# Reading substitutions in an antibody Fv against glutaredoxin

The target is glutaredoxin from Dimargaritaceae: MASMLTADGKCRVQVYGSTISGNRKYKTEITKLDHFLQADEIPYEFIDIASNEEAKAYMRRKTKVGMVLPQVFCDGEFRATFEEVAEAVEIYQLRGILGLEDDPVNLDDLSDLNQLTEEQLAQLSAEIEKAPAKVPTRTT

The starting Fv, with its heavy chain (HC) and light chain (LC) each numbered sequentially: VH: QVQLQQSGPDVVRPGVSVKISCKGSGYTFNDASMHWVKQSHAKSLEWIGVIYPRQNETKYNQKFKGKAAITVDKSSSTAYLELARLTSEDSAIYYCASSYTADLLEYWGQGTSVTVSS VL: DIVLTQSPATLSVTPGDSVSLSCRASQTIVDLLHWYQQKSHESPRLLIKYASELESGIPSRFSGSGSGTDFTLSINSVETEDFGMYFCQQGYDDILTFGAGTKLELK

Modelled complex:
Amino acid sequence: MASMLTADGKCRVQVYGSTISGNRKYKTEITKLDHFLQADEIPYEFIDIASNEEAKAYMRRKTKVGMVLPQVFCDGEFRATFEEVAEAVEIYQLRGILGLEDDPVNLDDLSDLNQLTEEQLAQLSAEIEKAPAKVPTRTT
Amino acid sequence: QVQLQQSGPDVVRPGVSVKISCKGSGYTFNDASMHWVKQSHAKSLEWIGVIYPRQNETKYNQKFKGKAAITVDKSSSTAYLELARLTSEDSAIYYCASSYTADLLEYWGQGTSVTVSS
Amino acid sequence: DIVLTQSPATLSVTPGDSVSLSCRASQTIVDLLHWYQQKSHESPRLLIKYASELESGIPSRFSGSGSGTDFTLSINSVETEDFGMYFCQQGYDDILTFGAGTKLELK
Repeated sequence: MASMLTADGKCRVQVYGSTISGNRKYKTEITKLDHFLQADEIPYEFIDIASNEEAKAYMRRKTKVGMVLPQVFCDGEFRATFEEVAEAVEIYQLRGILGLEDDPVNLDDLSDLNQLTEEQLAQLSAEIEKAPAKVPTRTT
Repeated sequence: QVQLQQSGPDVVRPGVSVKISCKGSGYTFNDASMHWVKQSHAKSLEWIGVIYPRQNETKYNQKFKGKAAITVDKSSSTAYLELARLTSEDSAIYYCASSYTADLLEYWGQGTSVTVSS
Repeated sequence: DIVLTQSPATLSVTPGDSVSLSCRASQTIVDLLHWYQQKSHESPRLLIKYASELESGIPSRFSGSGSGTDFTLSINSVETEDFGMYFCQQGYDDILTFGAGTKLELK
């Protein structure tokens, strides 16, 4: 859970979609996408480009697939279409394609760990146990 | 250095089809959008459509649906524009243009002149 | 479709003049407005992206401003190499559109 949130507690994963889409394929895919993300316990923010002009502009600037919806972003960068998510789920790589398993070692995360004092590291070990541990301090 | 090299000019009769090629080099072809733009005698620019090679996804200006077909060959980094059932109104310069974003046209081909004459 | 209205259609100027070209959108396009220059017998060239970001290699006498619906391309001290057509283009919608263009010509 913590590695899937930013330092200020926002979701690292964003799902771009449209609440006014009448497209049956989209409606099926957004529902399945939600199920895939929930099954992998990946929190996300849904971003409605129908009601948020700035968000639509951002998506247009950063997308690699144009107006295909839904689109999945992580840390503000395009990661996958629904098709790519579905393929990744079949091979147990969903967190991998979203960059969630690789991001703990970015420069900011390393800086955060390096900023911890010995006292804080002891407290953190009681909560999280370690960066590679499967025993999260989060209840999820 | 990014280059978009288009096929040479075509002079054709009404009613036939033409297929224009655009070979991209100097960038990651599959990560970039490829657009086609028509420039008529009045110098106006009309966006025909786009292909996103990553998903083989296309979008067309409604005006060109049924007239234009955009395809790619990823192995040769080449995009194609096919124009069907040509009339004199299709006589124009056709450009391919590429970008790593969806919203602008950063790199342009040299243009391909299509002349439809009876 | 989003309509872009460029004005004026033609600007006749003397080198050294400073000019402004207008582009107005039929609805908000945020800052997804881009400017292209096309000289005689050449392909269009991207000048300014996102309303105000100068493309690499473009002289600093070119600048852009605006957001939402009203956009301006400015040329400070026109040079003879600047004559040609100038087009605005929006990328906010999945159907890209261009303005009709402004011709910058020697007076």

Every structure and binding outcome here comes from computation, not measurement.

## 1. HC Q55I

HC Gln55, in CDR-H2, touches target Val65 and Thr81 and hydrogen-bonds to Glu84. Is complex formation favoured or disfavoured by isoleucine here?

It is predicted to be favoured, and this candidate becomes the best design so far. Ile55 lies against target Val65 and Val68, while HC Glu57 loses its hold on Val68. Covering these nonpolar side chains probably repays the lost hydrogen bond.

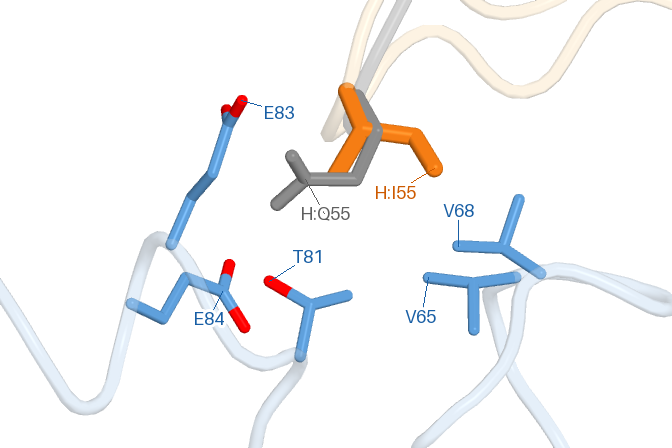
HC Q55I, with the old side chain gray, the new one orange, and target Val65, Val68, Thr81, Glu83 and Glu84 blue. Dashes in these pictures mark polar contacts in a single prediction; a bond that most other predictions lack is treated as absent in the text.

## 2. LC Y92F

LC Tyr92, in CDR-L3, rests against target Lys56 and Ala57. How is the thermodynamic favourability of binding affected by removing its hydroxyl?

It is essentially unaffected in the prediction, so tyrosine stays. Phe92 meets target Glu53 and Lys56, suggesting that the ring alone serves about as well.

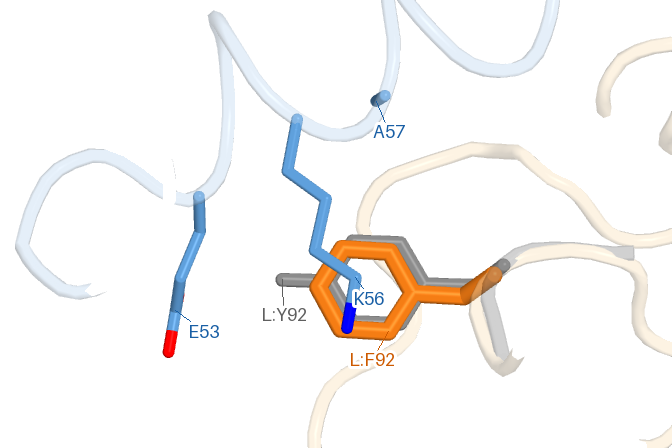
LC Y92F beside target Glu53, Lys56 and Ala57.

## 3. HC E57N

HC Glu57, in CDR-H2, now only grazes target Val68. Does asparagine make this Fv a weaker binder?

No, it is predicted to make a stronger one, and E57N joins Q55I in the best design so far. Asn57 contacts target Val68 and hydrogen-bonds to the Val65 backbone. Elsewhere, HC Asp31 reaches target Lys64, and LC Asp94 loses a salt bridge to target Arg60. The shorter, neutral amide seems better matched to this target loop.

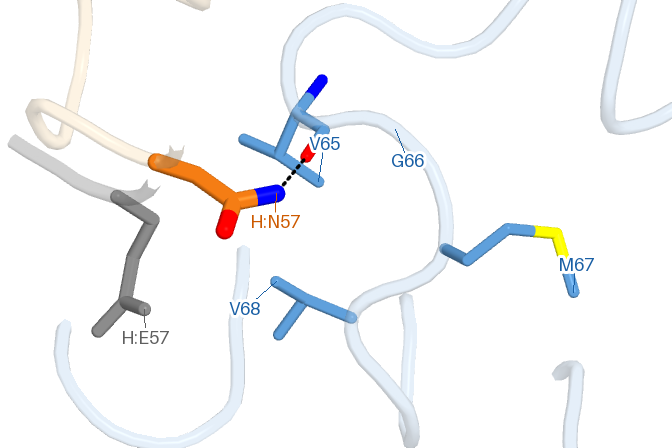
HC E57N beside target Val65, Gly66, Met67 and Val68.

## 4. LC Y92F

With HC Asn57 in place, LC Tyr92 touches target Glu53, Lys56 and Ala57. Is complex formation favoured or disfavoured by phenylalanine in this setting?

Neither; predicted formation is about the same, and tyrosine stays. Phe92 keeps target Glu53 and Lys56 but gives up Ala57, apparently at little cost.

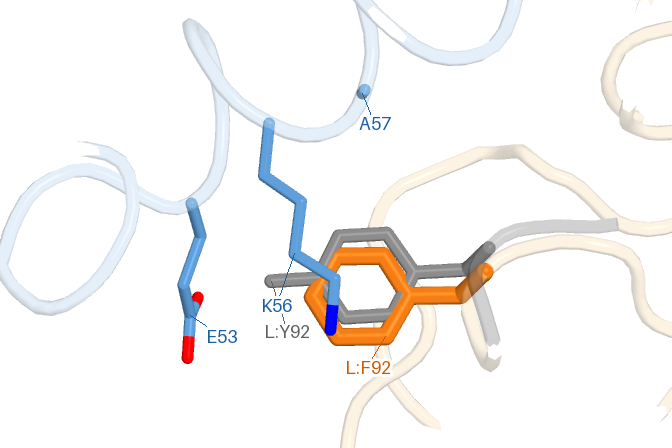
LC Y92F with target Glu53, Lys56 and Ala57.

## 5. HC Y52D and LC G91D

HC Tyr52, in CDR-H2, covers target Val65 and Gly66, while the backbone of LC Gly91, in CDR-L3, hydrogen-bonds to target Arg60. How do aspartates at both positions affect the favourability of binding?

It falls sharply in the prediction, and both are discarded. Asp91 keeps the backbone bond, but Asp52 only brushes target Val65. HC Arg54 and Asn57 lose their bonds to the target backbone, although HC Asp103 gains a salt bridge to target Arg60. Replacing a ring with a charge beside a nonpolar patch is a likely cause, but neither substitution is tested alone.

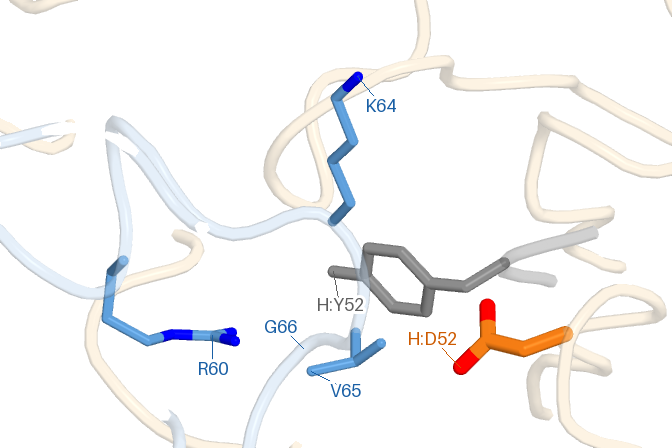
HC Y52D with target Arg60, Lys64, Val65 and Gly66.

## 6. LC E53D

LC Glu53, in CDR-L2, pairs with target Arg61 in the starting design but has no steady contact in the best design so far. Does shortening it to aspartate weaken the binder?

No, predicted binding is about unchanged, and glutamate stays. Asp53 makes no lasting contact either, so little seems to be at stake.

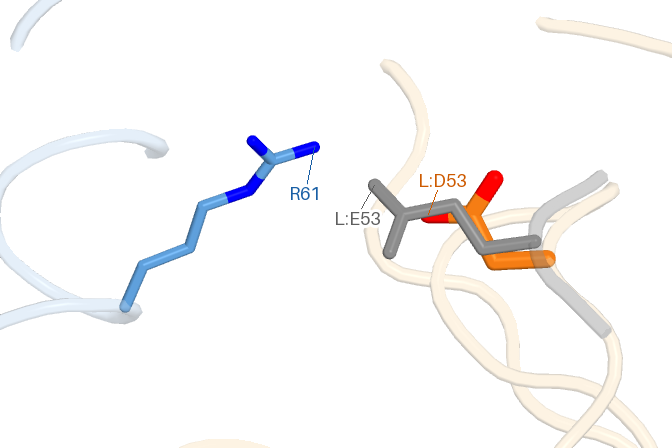
LC E53D near target Arg61.

## 7. LC D93L

LC Asp93, in CDR-L3, hydrogen-bonds through its backbone to target Arg60. Does leucine favour or disfavour complex formation?

Formation is predicted to be strongly disfavoured, so aspartate stays. Leu93 hardly reaches target Arg60, and HC Ala102 loses its packing and backbone-to-backbone bond with that residue. The aspartate may shape the loop or supply helpful negative charge near the arginine: even a backbone contact can depend on the side chain.

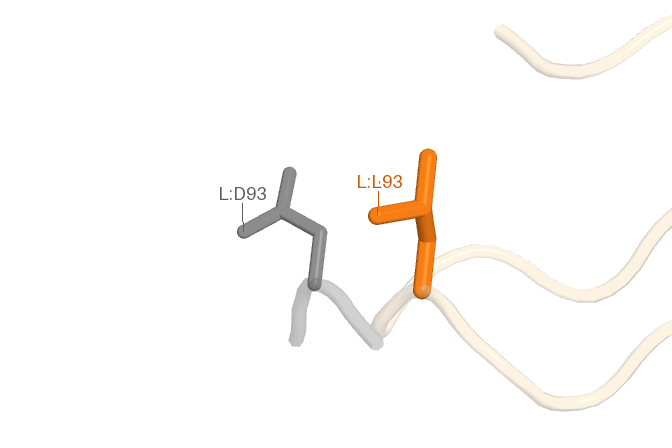
LC D93L, with no target residue close enough to be drawn.

## 8. HC R54N and LC Y92W

HC Arg54, in CDR-H2, lies against target Phe78, hydrogen-bonds to the Arg79 backbone and forms a salt bridge with Glu84. LC Tyr92 touches target Glu53, Lys56 and Ala57. What do these substitutions do to the favourability of binding?

The computed favourability drops steeply, and neither is kept. Trp92 preserves the tyrosine's contacts, whereas Asn54 holds nothing steadily and HC Asn57 lets go of target Val65 and Val68. Losing arginine's reach and charge is the likelier cause, though R54N is not isolated.

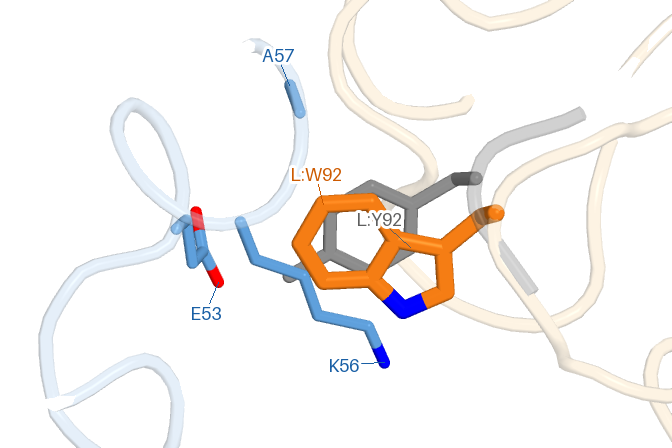
LC Y92W beside target Glu53, Lys56 and Ala57.

## 9. HC Y100D

HC Tyr100, in CDR-H3, only skims target Thr63 and Lys64. Does aspartate make the Fv a weaker binder?

No, modelled binding is much the same, and tyrosine stays. Asp100 lightly touches target Arg61 and Thr63, and LC Asp94 regains its salt bridge to target Arg60. Both side chains appear too loosely engaged to matter much.

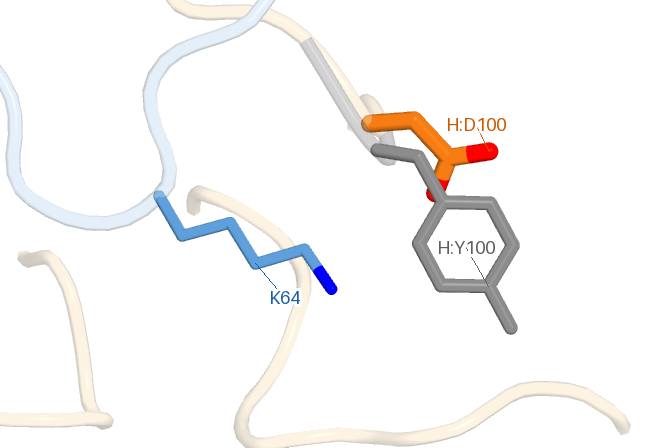
HC Y100D near target Lys64.

## 10. HC D103K

HC Asp103, in CDR-H3, makes glancing contact with target Arg60 and Arg61. Is complex formation favoured or disfavoured by reversing its charge?

It is heavily disfavoured in the prediction, and the candidate is dropped. The modelled placement is too uncertain to show new contacts. Repulsion between the lysine and the target arginines is a plausible explanation.

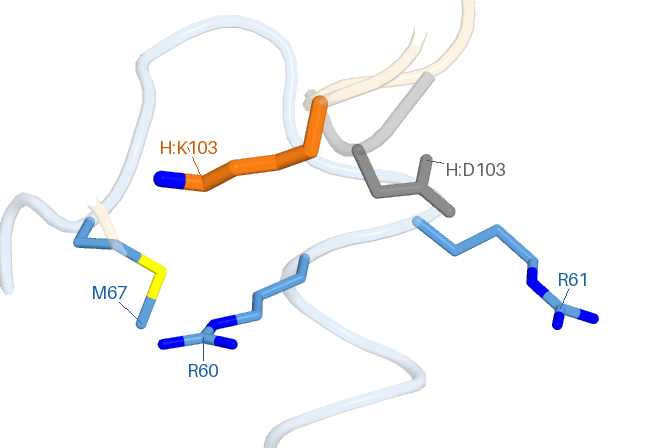
HC D103K with target Arg60, Arg61 and Met67.

## 11. LC V30L and LC G91W

LC Val30, in CDR-L1, touches target Glu53 and Ala57, and the LC Gly91 backbone bonds to target Arg60. How does enlarging both residues affect the favourability of binding?

It is predicted to go down, so neither is kept. Leu30 shifts to target Glu54, and Trp91 leans on Arg60 without the hydrogen bond. The backbone bonding of HC Ala102 moves from target Arg60 to Arg61. Added bulk may disturb the fit along this helix, but either substitution could be responsible.

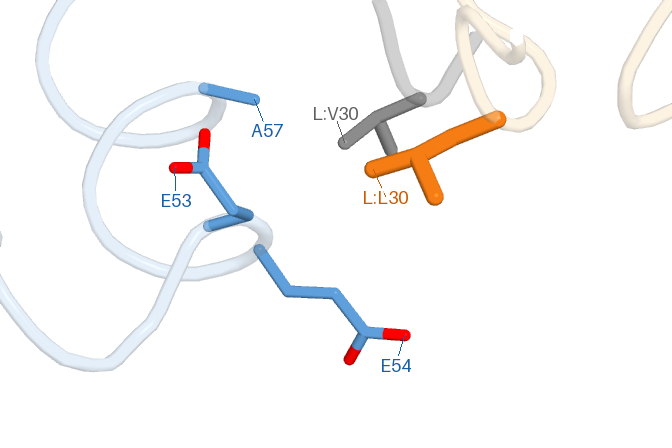
LC V30L beside target Glu53, Glu54 and Ala57.

## 12. HC F29I and HC A32I

HC Phe29 and Ala32, in CDR-H1, have no steady contact with the target. Do isoleucines at both positions make a weaker binder?

No, a stronger one is predicted, and this candidate becomes the best design so far. Neither isoleucine engages the target, so the contacts do not explain the gain. The pair might change how the loop supports its neighbours.

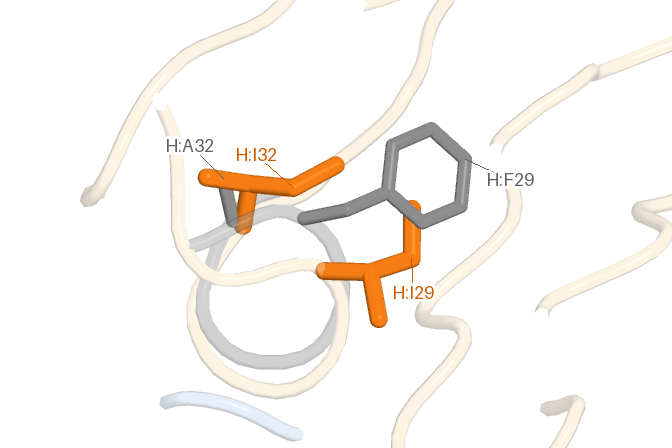
HC F29I and A32I, with no target residue near enough to be drawn.

## 13. LC L32Y

LC Leu32, in CDR-L1, sits against target Ala57 and Arg60. Is complex formation favoured or disfavoured by tyrosine?

It is predicted to be disfavoured, so leucine stays. Tyr32 touches target Ala57 and Arg61, and the backbone pairing of HC Ala102 also moves from Arg60 to Arg61. HC Ile55 loses target Thr81, and HC Asn57 loses target Val68. The larger ring probably nudges the Fv out of position.

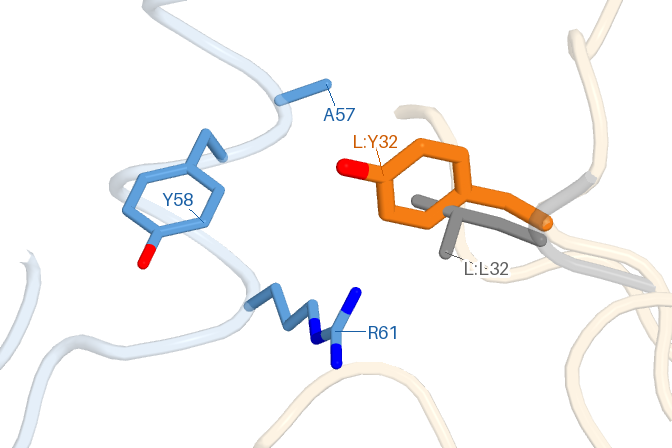
LC L32Y, with the old binder laid onto the new pose, beside target Ala57, Tyr58 and Arg61.

## 14. HC N30T and LC Y92W

HC Asn30, in CDR-H1, grazes target Lys64, while LC Tyr92 contacts target Glu53 and Lys56. How is the favourability of binding affected by this pair?

It hardly moves in the prediction, and neither is adopted. Thr30 still grazes target Lys64. Trp92 adds target Ala57 and bonds through its backbone to Lys56 and Arg60, but LC Val30 loses target Ala57 and HC Asp31 loses target Lys64. Gains and losses may cancel. The tolerance of tryptophan here also points toward HC R54N as the problem in candidate 8.

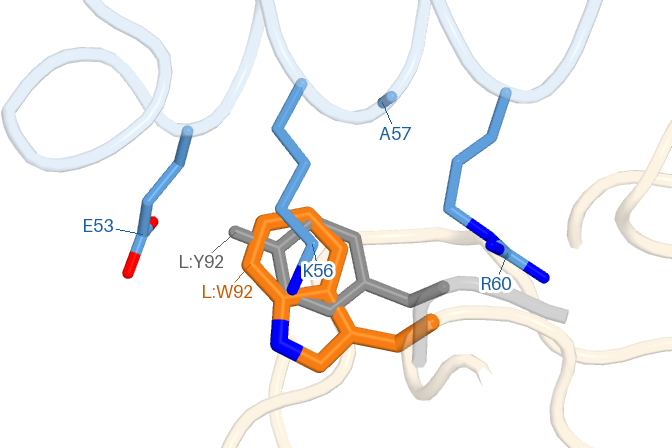
LC Y92W with target Glu53, Lys56, Ala57 and Arg60.

## 15. LC L32S and LC Y50F

LC Leu32 contacts target Ala57 and Arg60, and LC Tyr50, in CDR-L2, lies against target Arg61. Do serine and phenylalanine weaken the binder?

Yes, predicted binding is weaker, and both are discarded. Phe50 keeps its contact, but Ser32 only brushes target Arg61, and HC Ala102 no longer rests against target Arg60. The space left by leucine is a likely cause, though the lost tyrosine hydroxyl could contribute.

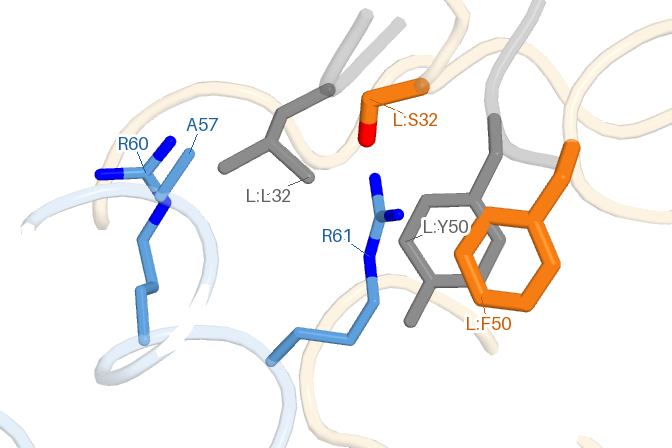
LC L32S and Y50F beside target Ala57, Arg60 and Arg61.

## 16. HC T101M

HC Thr101, in CDR-H3, rests against target Arg61. Does methionine favour or disfavour complex formation?

Neither, by the prediction, so threonine stays. Met101 only skims target Arg61, and HC Ala102 switches its backbone bonding from target Arg60 to Arg61. That switch is therefore not always costly; a new bond from the LC Tyr92 backbone to target Arg60 may help offset it here.

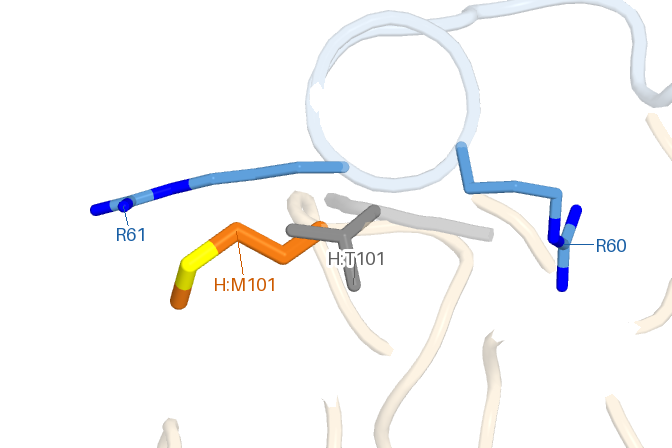
HC T101M near target Arg60 and Arg61.

## 17. HC Y52S and HC N57L

HC Tyr52 covers target Val65 and Gly66, while HC Asn57 bonds to the target Val65 backbone and touches Val68. How does replacing both affect the favourability of binding?

It is predicted to go far down, and the candidate is dropped. Ser52 has no steady contact, and Leu57 scarcely reaches target Val68. Losing both the ring and the amide probably loosens the grip on this loop, though their shares cannot be separated.

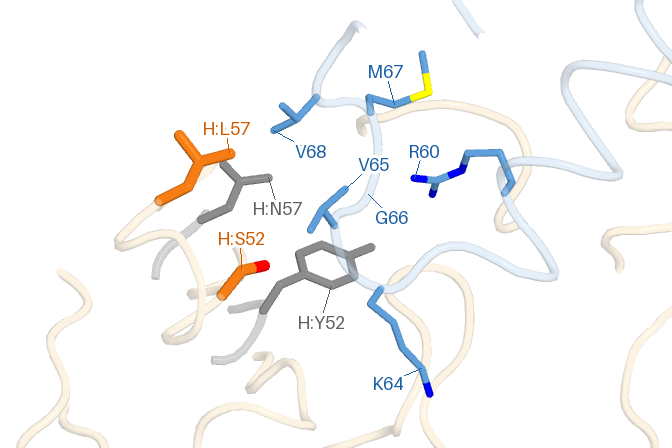
HC Y52S and N57L with target Arg60 and Lys64 through Val68.

## The resulting design and what the target wants

The best design overall is candidate 12, which carries HC F29I, A32I, Q55I and E57N and is predicted to bind far better than the start, with a confidently modelled interface.

Its sequence: VH: QVQLQQSGPDVVRPGVSVKISCKGSGYTINDISMHWVKQSHAKSLEWIGVIYPRINNTKYNQKFKGKAAITVDKSSSTAYLELARLTSEDSAIYYCASSYTADLLEYWGQGTSVTVSS VL: DIVLTQSPATLSVTPGDSVSLSCRASQTIVDLLHWYQQKSHESPRLLIKYASELESGIPSRFSGSGSGTDFTLSINSVETEDFGMYFCQQGYDDILTFGAGTKLELK

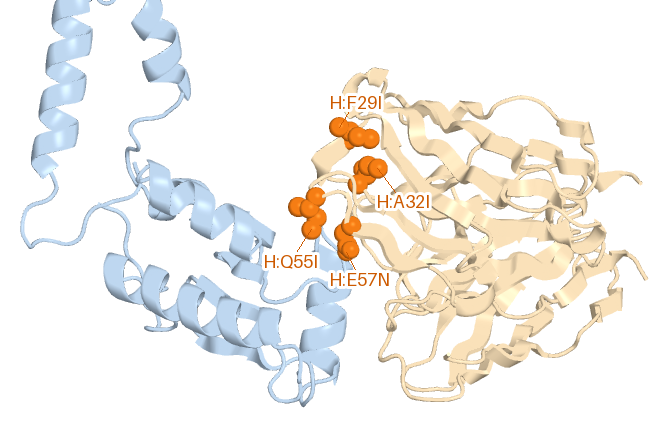
The final complex, with the target pale blue, the binder pale orange and side chains that differ from the start as orange spheres.

Along the target loop from Val65 to Val68, the predictions favour nonpolar cover plus a backbone hydrogen bond: an aromatic ring at HC 52, a branched hydrophobic residue at HC 55 and a short neutral amide at HC 57. Nearby, they favour a long, positive side chain at HC 54 to reach target Phe78, Arg79 and Glu84. Isoleucines at HC 29 and 32 help as a pair, without steady target contact.

On the target helix, the predictions favour holding Arg60 with the backbones of HC Ala102, LC Gly91 and LC Asp93, with a medium-sized nonpolar residue at LC 32 and aspartates retained at LC 93 and HC 103. LC 92 appears to accept different aromatic rings, and the substitutions tried at LC 53, HC 100 and HC 101 matter little.

The predictions argue against positive charge at HC 103, leucine at LC 93 and a large ring at LC 32. On the less certain evidence of paired substitutions, they also discourage small polar residues at HC 52, HC 54 or LC 32, and adding a side chain at LC 91.